Substitutions in a nanobody designed against the lysis inhibition regulator

Target sequence: MTLRALAAILFAATLISPVSAEEANFEQYADGAMVVYSKFKEPSKEESERFFSFIKQKWAASSCTTQCTEEGVHAGKQYVSLTKVKLENEI

Starting nanobody sequence: QLQLVESGGGLVQAGGSMRLSCAASGSISNYAIGWHRQAPGKQRELVAAISGSKTRYDDSVKGRFTISRDNTKNTVYLQMNSLKVEDTAVYYCARYYTLYSPEPDYWGQGTQVTVSS

This is the structural model for those sequences.
């Protein structure tokens, strides 16, 4: 399989799932992670990219079907604990 | 799936004012929102963006345009004052995870703004 065929397969896979509970669960998970991200004190571009790579990896390992927003908050808090990123006065 | 709906566009005389609205069907309060515009024959360009309390503007609109957000209405606004003919474009709102995200995950359909001399 060529590099171009792999990219095409990925796009095709997204096209064959017009209604997906998994997409809705990811939206909830992302919403939870964004609550935590909103508390970062002036995050750089590099910090933001590291955060989203982390969240995507945690999502890939997730099995949530309920309370995905809480799982996303938990993932965001795990990032903060591991990296010690600076936060605003609210968390 | 999130939907973004722009409104408030139309015809206005140069020197006039207009306010655009971007209403969202889902969460935007913790995301970055950008207003873009595309003039005929030109590429779409970022005009203003808001993330939390931080705002950013293209130099061509600083002092004339103001982006704001009302999280209770899940809506972002673009107040446009001292309009010029060169502001004529289709205006789009878009949601990003952050101000640094390379691509939005959602676009609106756009609203036409036409500034006549």
């Amino acid at each position: 399989m060529t590099l171009r065929a792999l990219a095409a397969i990925l796009f095709a896979a997204t096209l064959i799932s017009p209604v997906s509970a998994e997409e809705a669960n990811f939206e909830q998970y992302a919403d939870g992670a964004m609550v935590v991200y909103s508390k970062f004190k002036e995050p750089s571009k590099e910090e933001s990219e590291r955060f989203f790579s982390f969240i995507k990896q945690k999502w890939a390992a997730s099995s949530c079907t309920t309370q995905c927003t809480e799982e996303g908050v938990h993932a965001g808090k795990q990032y903060v604990s591991l990296t010690k990123v600076k936060l605003e006065n609210e968390i | 799936q999130l939907q973004l709906v722009e409104s408030g566009g139309g015809l206005v005389q140069a020197g006039g004012s207009m306010r655009l609205s971007c209403a969202a069907s889902g969460s935007i309060s913790n995301y970055a929102i950008g207003w873009h515009r595309q003039a005929p024959g030109k590429q779409r360009e970022l005009v203003a963006a808001i993330s939390g309390s931080k705002t950013r503007y293209d130099d061509s609109v600083k002092g004339r345009f103001t982006i704001s957000r009302d999280n209770t209405k899940n809506t972002v606004y673009l107040q446009m004052n001292s309009l010029k003919v060169e502001d004529t474009a289709v205006y789009y709102c878009a949601r990003y995870y952050t101000l640094y995200s390379p691509e939005p995950d959602y676009w609106g359909q756009g609203t036409q703004v036409t500034v006549s001399s």

The site is largely helical, with hydrophobic target residues Met34, Tyr37 and Phe52, acidic Glu27 and Asp31, and a loop from Phe40 to Ser44. The starting nanobody, our first running best, engages it through CDR1 and CDR3. Numbering is sequential along each chain and follows no antibody scheme. All structures and binding effects here are computed and await experimental confirmation.

The first mutant is N30W+Y97F+T98W+Y100Q. Binder Asn30 touches target Met34 and Ser38, binder Tyr97 and Thr98 cover the hydrophobic patch, and binder Tyr100 hydrogen-bonds to the target's Pro43 backbone. What follows for predicted binding is severe impairment. No reliable pose emerges, and no single substitution can be blamed.

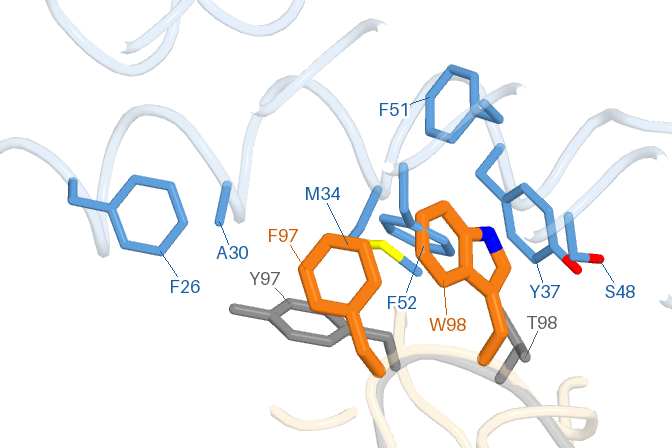
Y97F+T98W on the earlier pose, with old side chains gray, new ones orange, and target residues including Met34, Tyr37 and Phe52 blue. In every panel, a dashed line is a polar contact in that particular model; the text follows the consensus of the predictions, so the two can differ.

R95F+T98Q+Y106R replaces the binder's Arg95 salt bridge and Tyr106 hydrogen bond to target Glu27, along with its Thr98 contacts to target Tyr37 and Phe52. When it enters the running best, modelled binding declines sharply. The placement is uncertain, but losing both original partners of that glutamate may be costly.

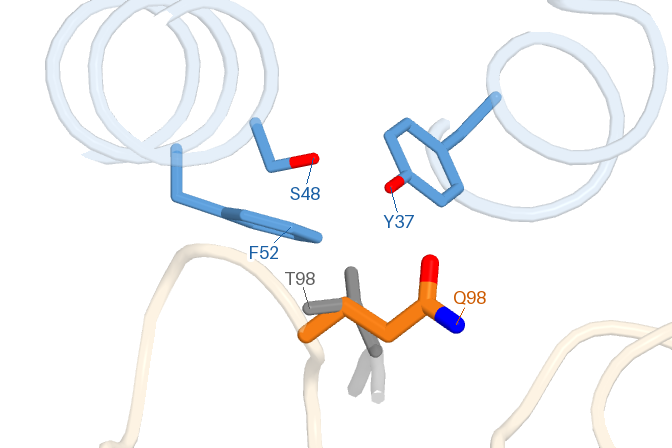
T98Q on the earlier pose, near target Tyr37, Ser48 and Phe52.

Y97K+Y100K+Y106F changes three binder tyrosines, whose partners include target Phe52, Lys45 and Glu27, respectively. Afterward, the nanobody is expected to bind far more loosely. It finds no dependable pose. Lysine plausibly suits neither a hydrophobic patch nor a positively charged neighbor.

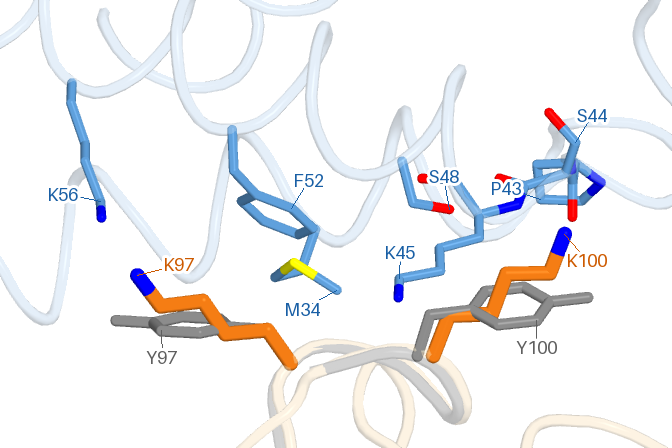
Y97K+Y100K on the earlier pose, near target Met34, Lys45 and Phe52.

N30P+K54V+Y97D+Y106N alters two binder contacts with target Met34, one with Glu27 and a glancing one with Glu42. If we introduce it, we see much looser predicted binding. The geometry is unresolved, though placing aspartate's charge against the hydrophobic patch is a possible cause.

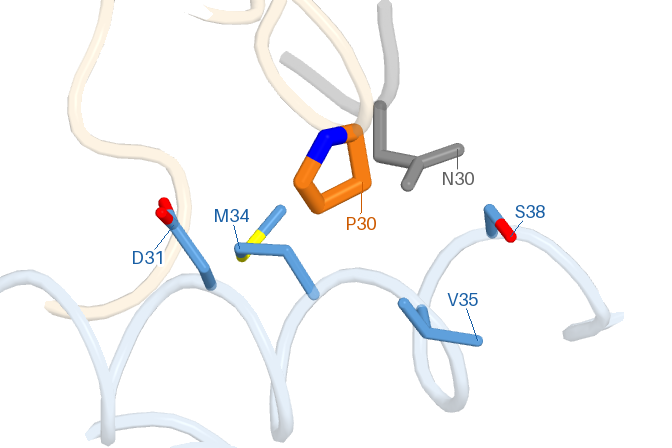
N30P on the earlier pose, near target Met34, Val35 and Ser38.

S27D+R95G+Y100W+Y106R replaces a binder serine grazing target Asp31, both partners of target Glu27, and the tyrosine on the target loop. This mutant is predicted to perform far worse than the running best. With no trustworthy pose, we can only suspect the removed salt bridge and the added acid near an acidic surface.

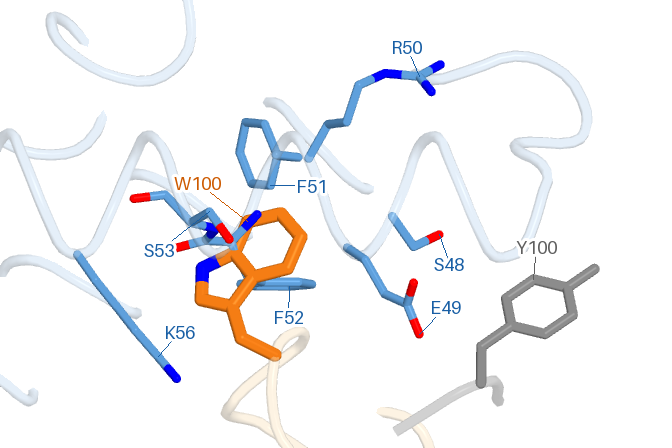
Y100W on the earlier pose, near target Ser48, Glu49 and Phe52.

G52N changes a CDR2 glycine with no steady target contact. By the model's reckoning, the mutant is a much weaker binder. It cannot be placed reliably, and the contacts do not explain why. The starting design may accommodate a side chain here poorly.

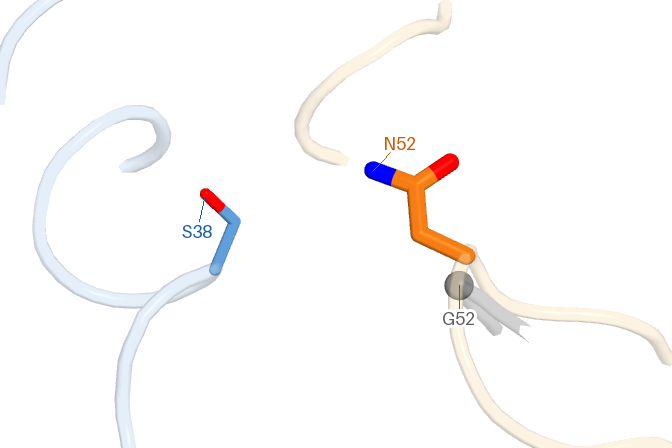
G52N on the earlier pose, near target Ser38.

The binder is next changed by Y97F+T98I+L99P. Its Tyr97 and Thr98 both lean on target Phe52, while its Leu99 has no regular partner. The computed result is a large impairment, with no convincing pose. Proline may distort CDR3, or the two deleted hydroxyls may matter.

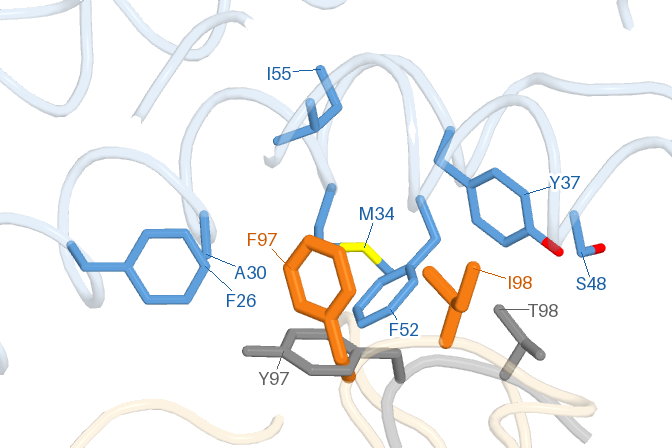
Y97F+T98I near target Met34, Tyr37 and Phe52.

N30G+Y97F+S101D changes two binder residues touching target Met34 and a serine without steady contacts. With these in the running best, predicted binding falls steeply and the pose is uncertain. Every mutant containing Y97F has fared badly, which hints at a role for the hydroxyl without isolating it.

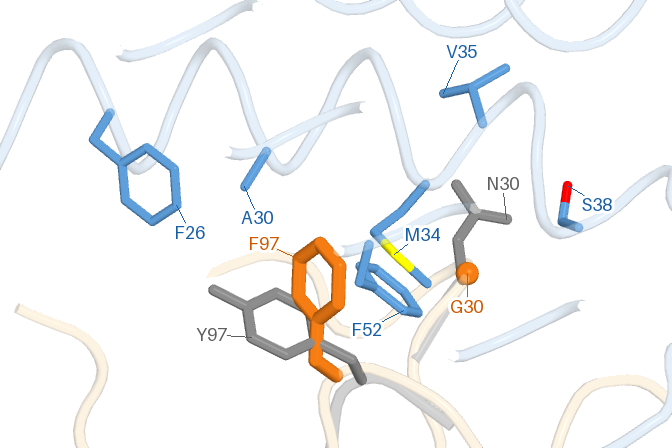
N30G+Y97F on the earlier pose, near target Met34, Ser38 and Phe52.

Y31K+K54H+R95K affects the binder's hydrogen bond to target Asp31, its light touch on target Glu42 and its salt bridge to target Glu27. After these substitutions, much looser binding is expected. No firm pose results. Lysine keeps arginine's charge but may not reproduce its reach and hydrogen bonding.

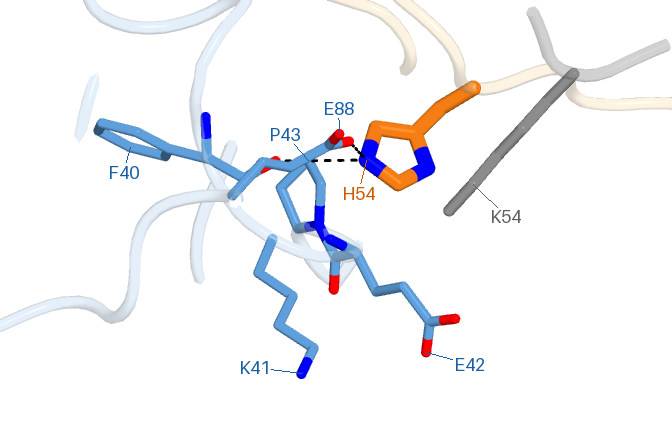
K54H near target Phe40, Glu42 and Glu88.

In Y31N+A32V+D105A, only binder Tyr31 has steady contacts beforehand, bonding to target Asp31 and resting on target Met34. If we introduce the three substitutions, we see tighter predicted binding, and this becomes the running best.

The pose shifts. Binder Asn31 and Ala105 have no steady partners, but binder Val32 meets target Tyr37. In CDR2, Ser53 gains a hydrogen bond to target Glu88, and Lys54 one to the target's Ser38 backbone. Binder Asn30 moves from target Met34 and Ser38 to Val35, and binder Tyr100 loses its bond to the loop. The new packing and CDR2 bonds probably outweigh the losses, though the credit cannot be divided.

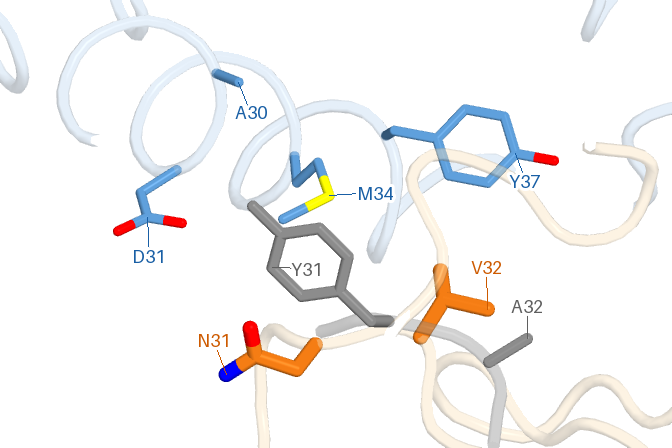
Y31N+A32V near target Asp31, Met34 and Tyr37.

Next is N30L+N31R+S51E+K54R. Binder Asn30 touches target Val35, binder Asn31 is free, and binder Ser51 grazes target Tyr37 and Ser38. Binder Lys54 bonds to the target's Ser38 and Phe40 backbone and pairs with its Glu88. The mutant performs far worse than the running best in the model.

Binder Arg31 gains a salt bridge to target Asp31, and binder Glu51 meets target Tyr37, but binder Arg54 lacks the lysine's salt bridge. The binder's Val32 packing and Leu99 backbone bond to target Tyr37 disappear, as does its Ser53 bond. One new charge pair seemingly cannot repay those losses.

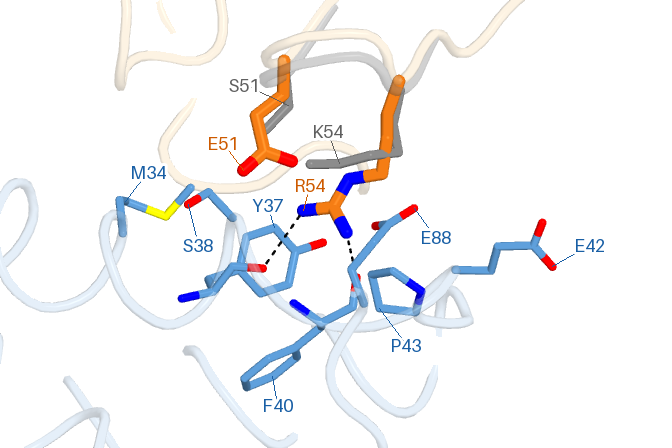
S51E+K54R near target Tyr37, Phe40 and Glu88, with the old binder laid onto the new pose.

N30T+N31Y+S51Y revisits the binder's contact with target Val35, its free Asn31 and its lightly engaged Ser51. The model rates this a much weaker binder. Binder Tyr31 bonds to target Asp31 again, and binder Tyr51 lies against target Tyr37 and Ser38, bonding to the latter's backbone. However, the binder loses its Val32 packing, its Ser53 bond and its Lys54 bond to target Phe40. The added rings may displace these neighbors.

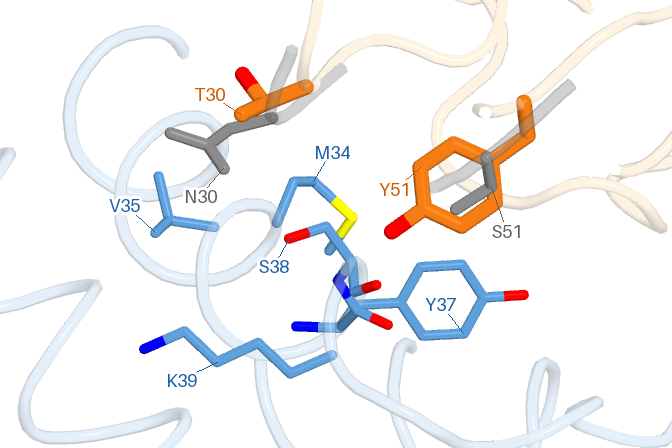
N30T+S51Y near target Val35, Tyr37 and Ser38.

The binder is changed by S51V alone, at the serine skimming target Tyr37 and Ser38. What follows is a predicted enhancement, and the substitution is carried forward. Binder Val51 now sits against target Ser38. A compact nonpolar side chain probably fills the space without disturbing nearby bonds, as glutamate and tyrosine may have done.

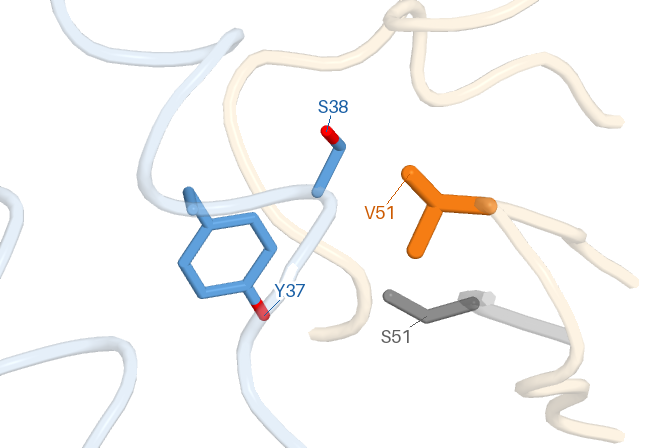
S51V near target Tyr37 and Ser38.

In G52N+R56N+Y96S+P102R, binder Gly52 initially brushes target Ser38, and the other three positions have no steady contacts. When the set is introduced, modelled binding improves, giving a new running best.

Binder Asn52 hydrogen-bonds to the target's Ser38 backbone. Binder Asn30 returns from target Val35 to Ser38, and binder Lys54 adds packing against target Phe40. Binder Arg102 lies near target Lys45, a potentially repulsive pairing. G52N alone was strongly disfavored in the starting design, so its effect seems to depend on the shifted pose or the accompanying substitutions.

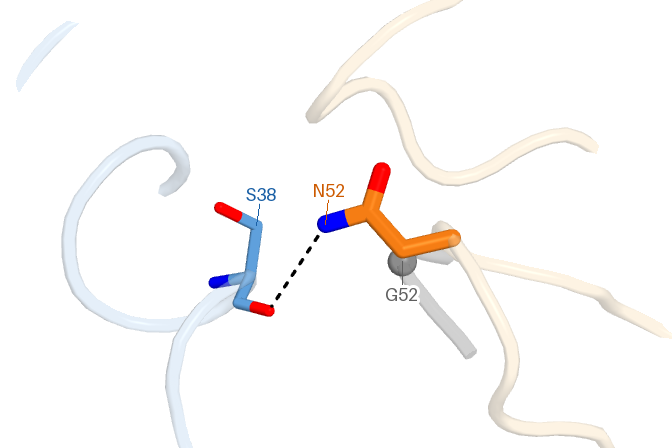
G52N near target Ser38.

V51K+Y97H+R102W replaces the valine on target Ser38, the arginine near target Lys45, and a tyrosine that now contacts target Phe26, Ala30 and Phe52 while bonding to target Glu27. Afterward, the nanobody is predicted to bind far more loosely, with no reliable pose. Any relief of repulsion is probably outweighed by disrupted packing at the other two positions.

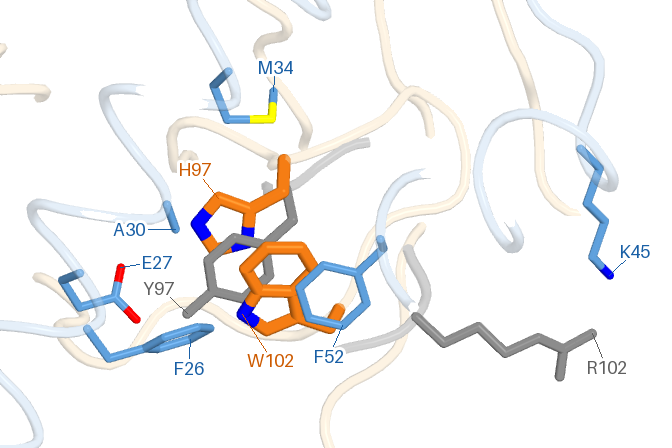
Y97H+R102W near target Phe26, Glu27, Lys45 and Phe52.

N30A removes a binder amide that touches and hydrogen-bonds to target Ser38. If we introduce it, predicted binding holds steady, and the running best keeps its asparagine. The alanine rests on target Val35 instead, suggesting that a small nonpolar contact can stand in for the bond.

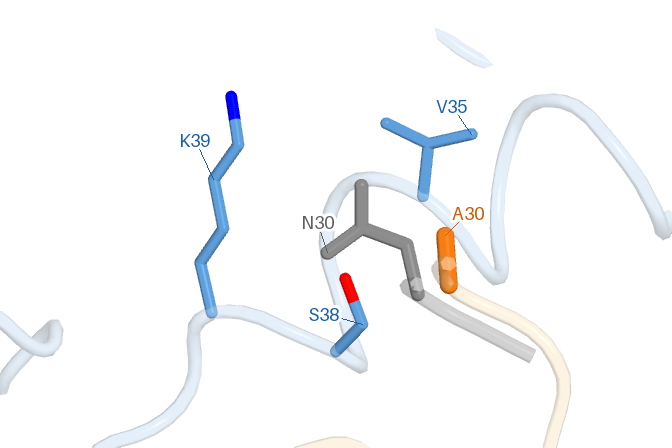
N30A near target Val35, Ser38 and Lys39.

N30T+L99D+Y100W changes that same asparagine, the leucine whose backbone bonds to target Tyr37, and the tyrosine that once again bonds to the target's Pro43 backbone. The mutant is computed to perform far worse than the running best. Its placement is unresolved. The added charge or the loss of the tyrosine hydroxyl could unsettle CDR3.

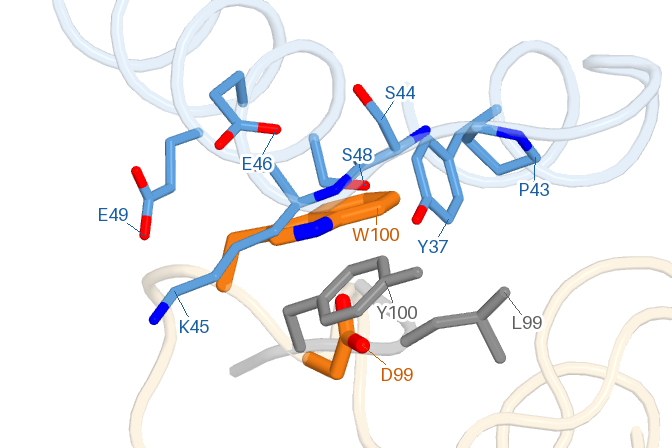
L99D+Y100W on the earlier pose, near target Tyr37, Pro43 and Lys45.

The overall best carries Y31N+A32V+S51V+G52N+R56N+Y96S+P102R+D105A. Its interface is confidently modelled, and its predicted binding is far better than the start's.

Final sequence: QLQLVESGGGLVQAGGSMRLSCAASGSISNNVIGWHRQAPGKQRELVAAIVNSKTNYDDSVKGRFTISRDNTKNTVYLQMNSLKVEDTAVYYCARSYTLYSREPAYWGQGTQVTVSS

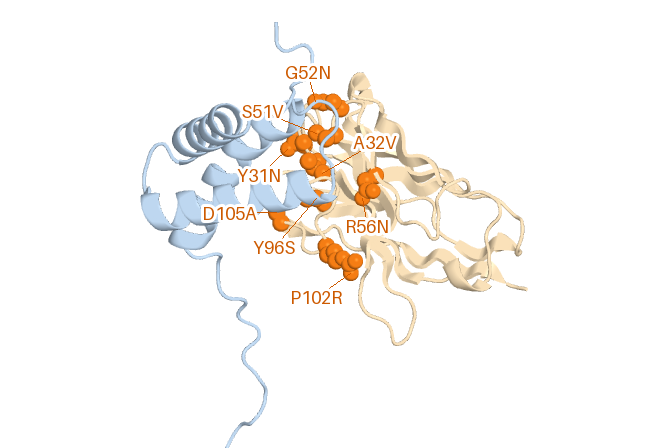
The final complex, with the target pale blue, the binder pale orange and side chains differing from the start as orange spheres.

Against this target, the predictions favor keeping the core of CDR3. Binder Arg95 supplies a positive charge, now paired with target Asp31. Binder Tyr97 offers a ring to target Phe26, Ala30 and Phe52, plus a hydrogen bond to target Glu27. The binder's compact Thr98 and its Leu99 backbone engage target Tyr37, while its Tyr100 lies along target Ser44 and Lys45 and bonds to the target's Pro43 backbone.

They also favor small hydrophobic side chains at binder positions 32 and 51, against target Tyr37 and Ser38. Beside these, binder Asn52 and Lys54 hydrogen-bond to the target backbone, and the lysine pairs with target Glu88. Binder position 30 accepts asparagine or alanine.

The predictions disfavor bulky or charged residues at binder position 51 and replacements across positions 95 and 97 to 100, although that evidence comes entirely from combined substitutions. They also weigh against gaining a bond to target Asp31 at the expense of established contacts with target Tyr37 and Glu88.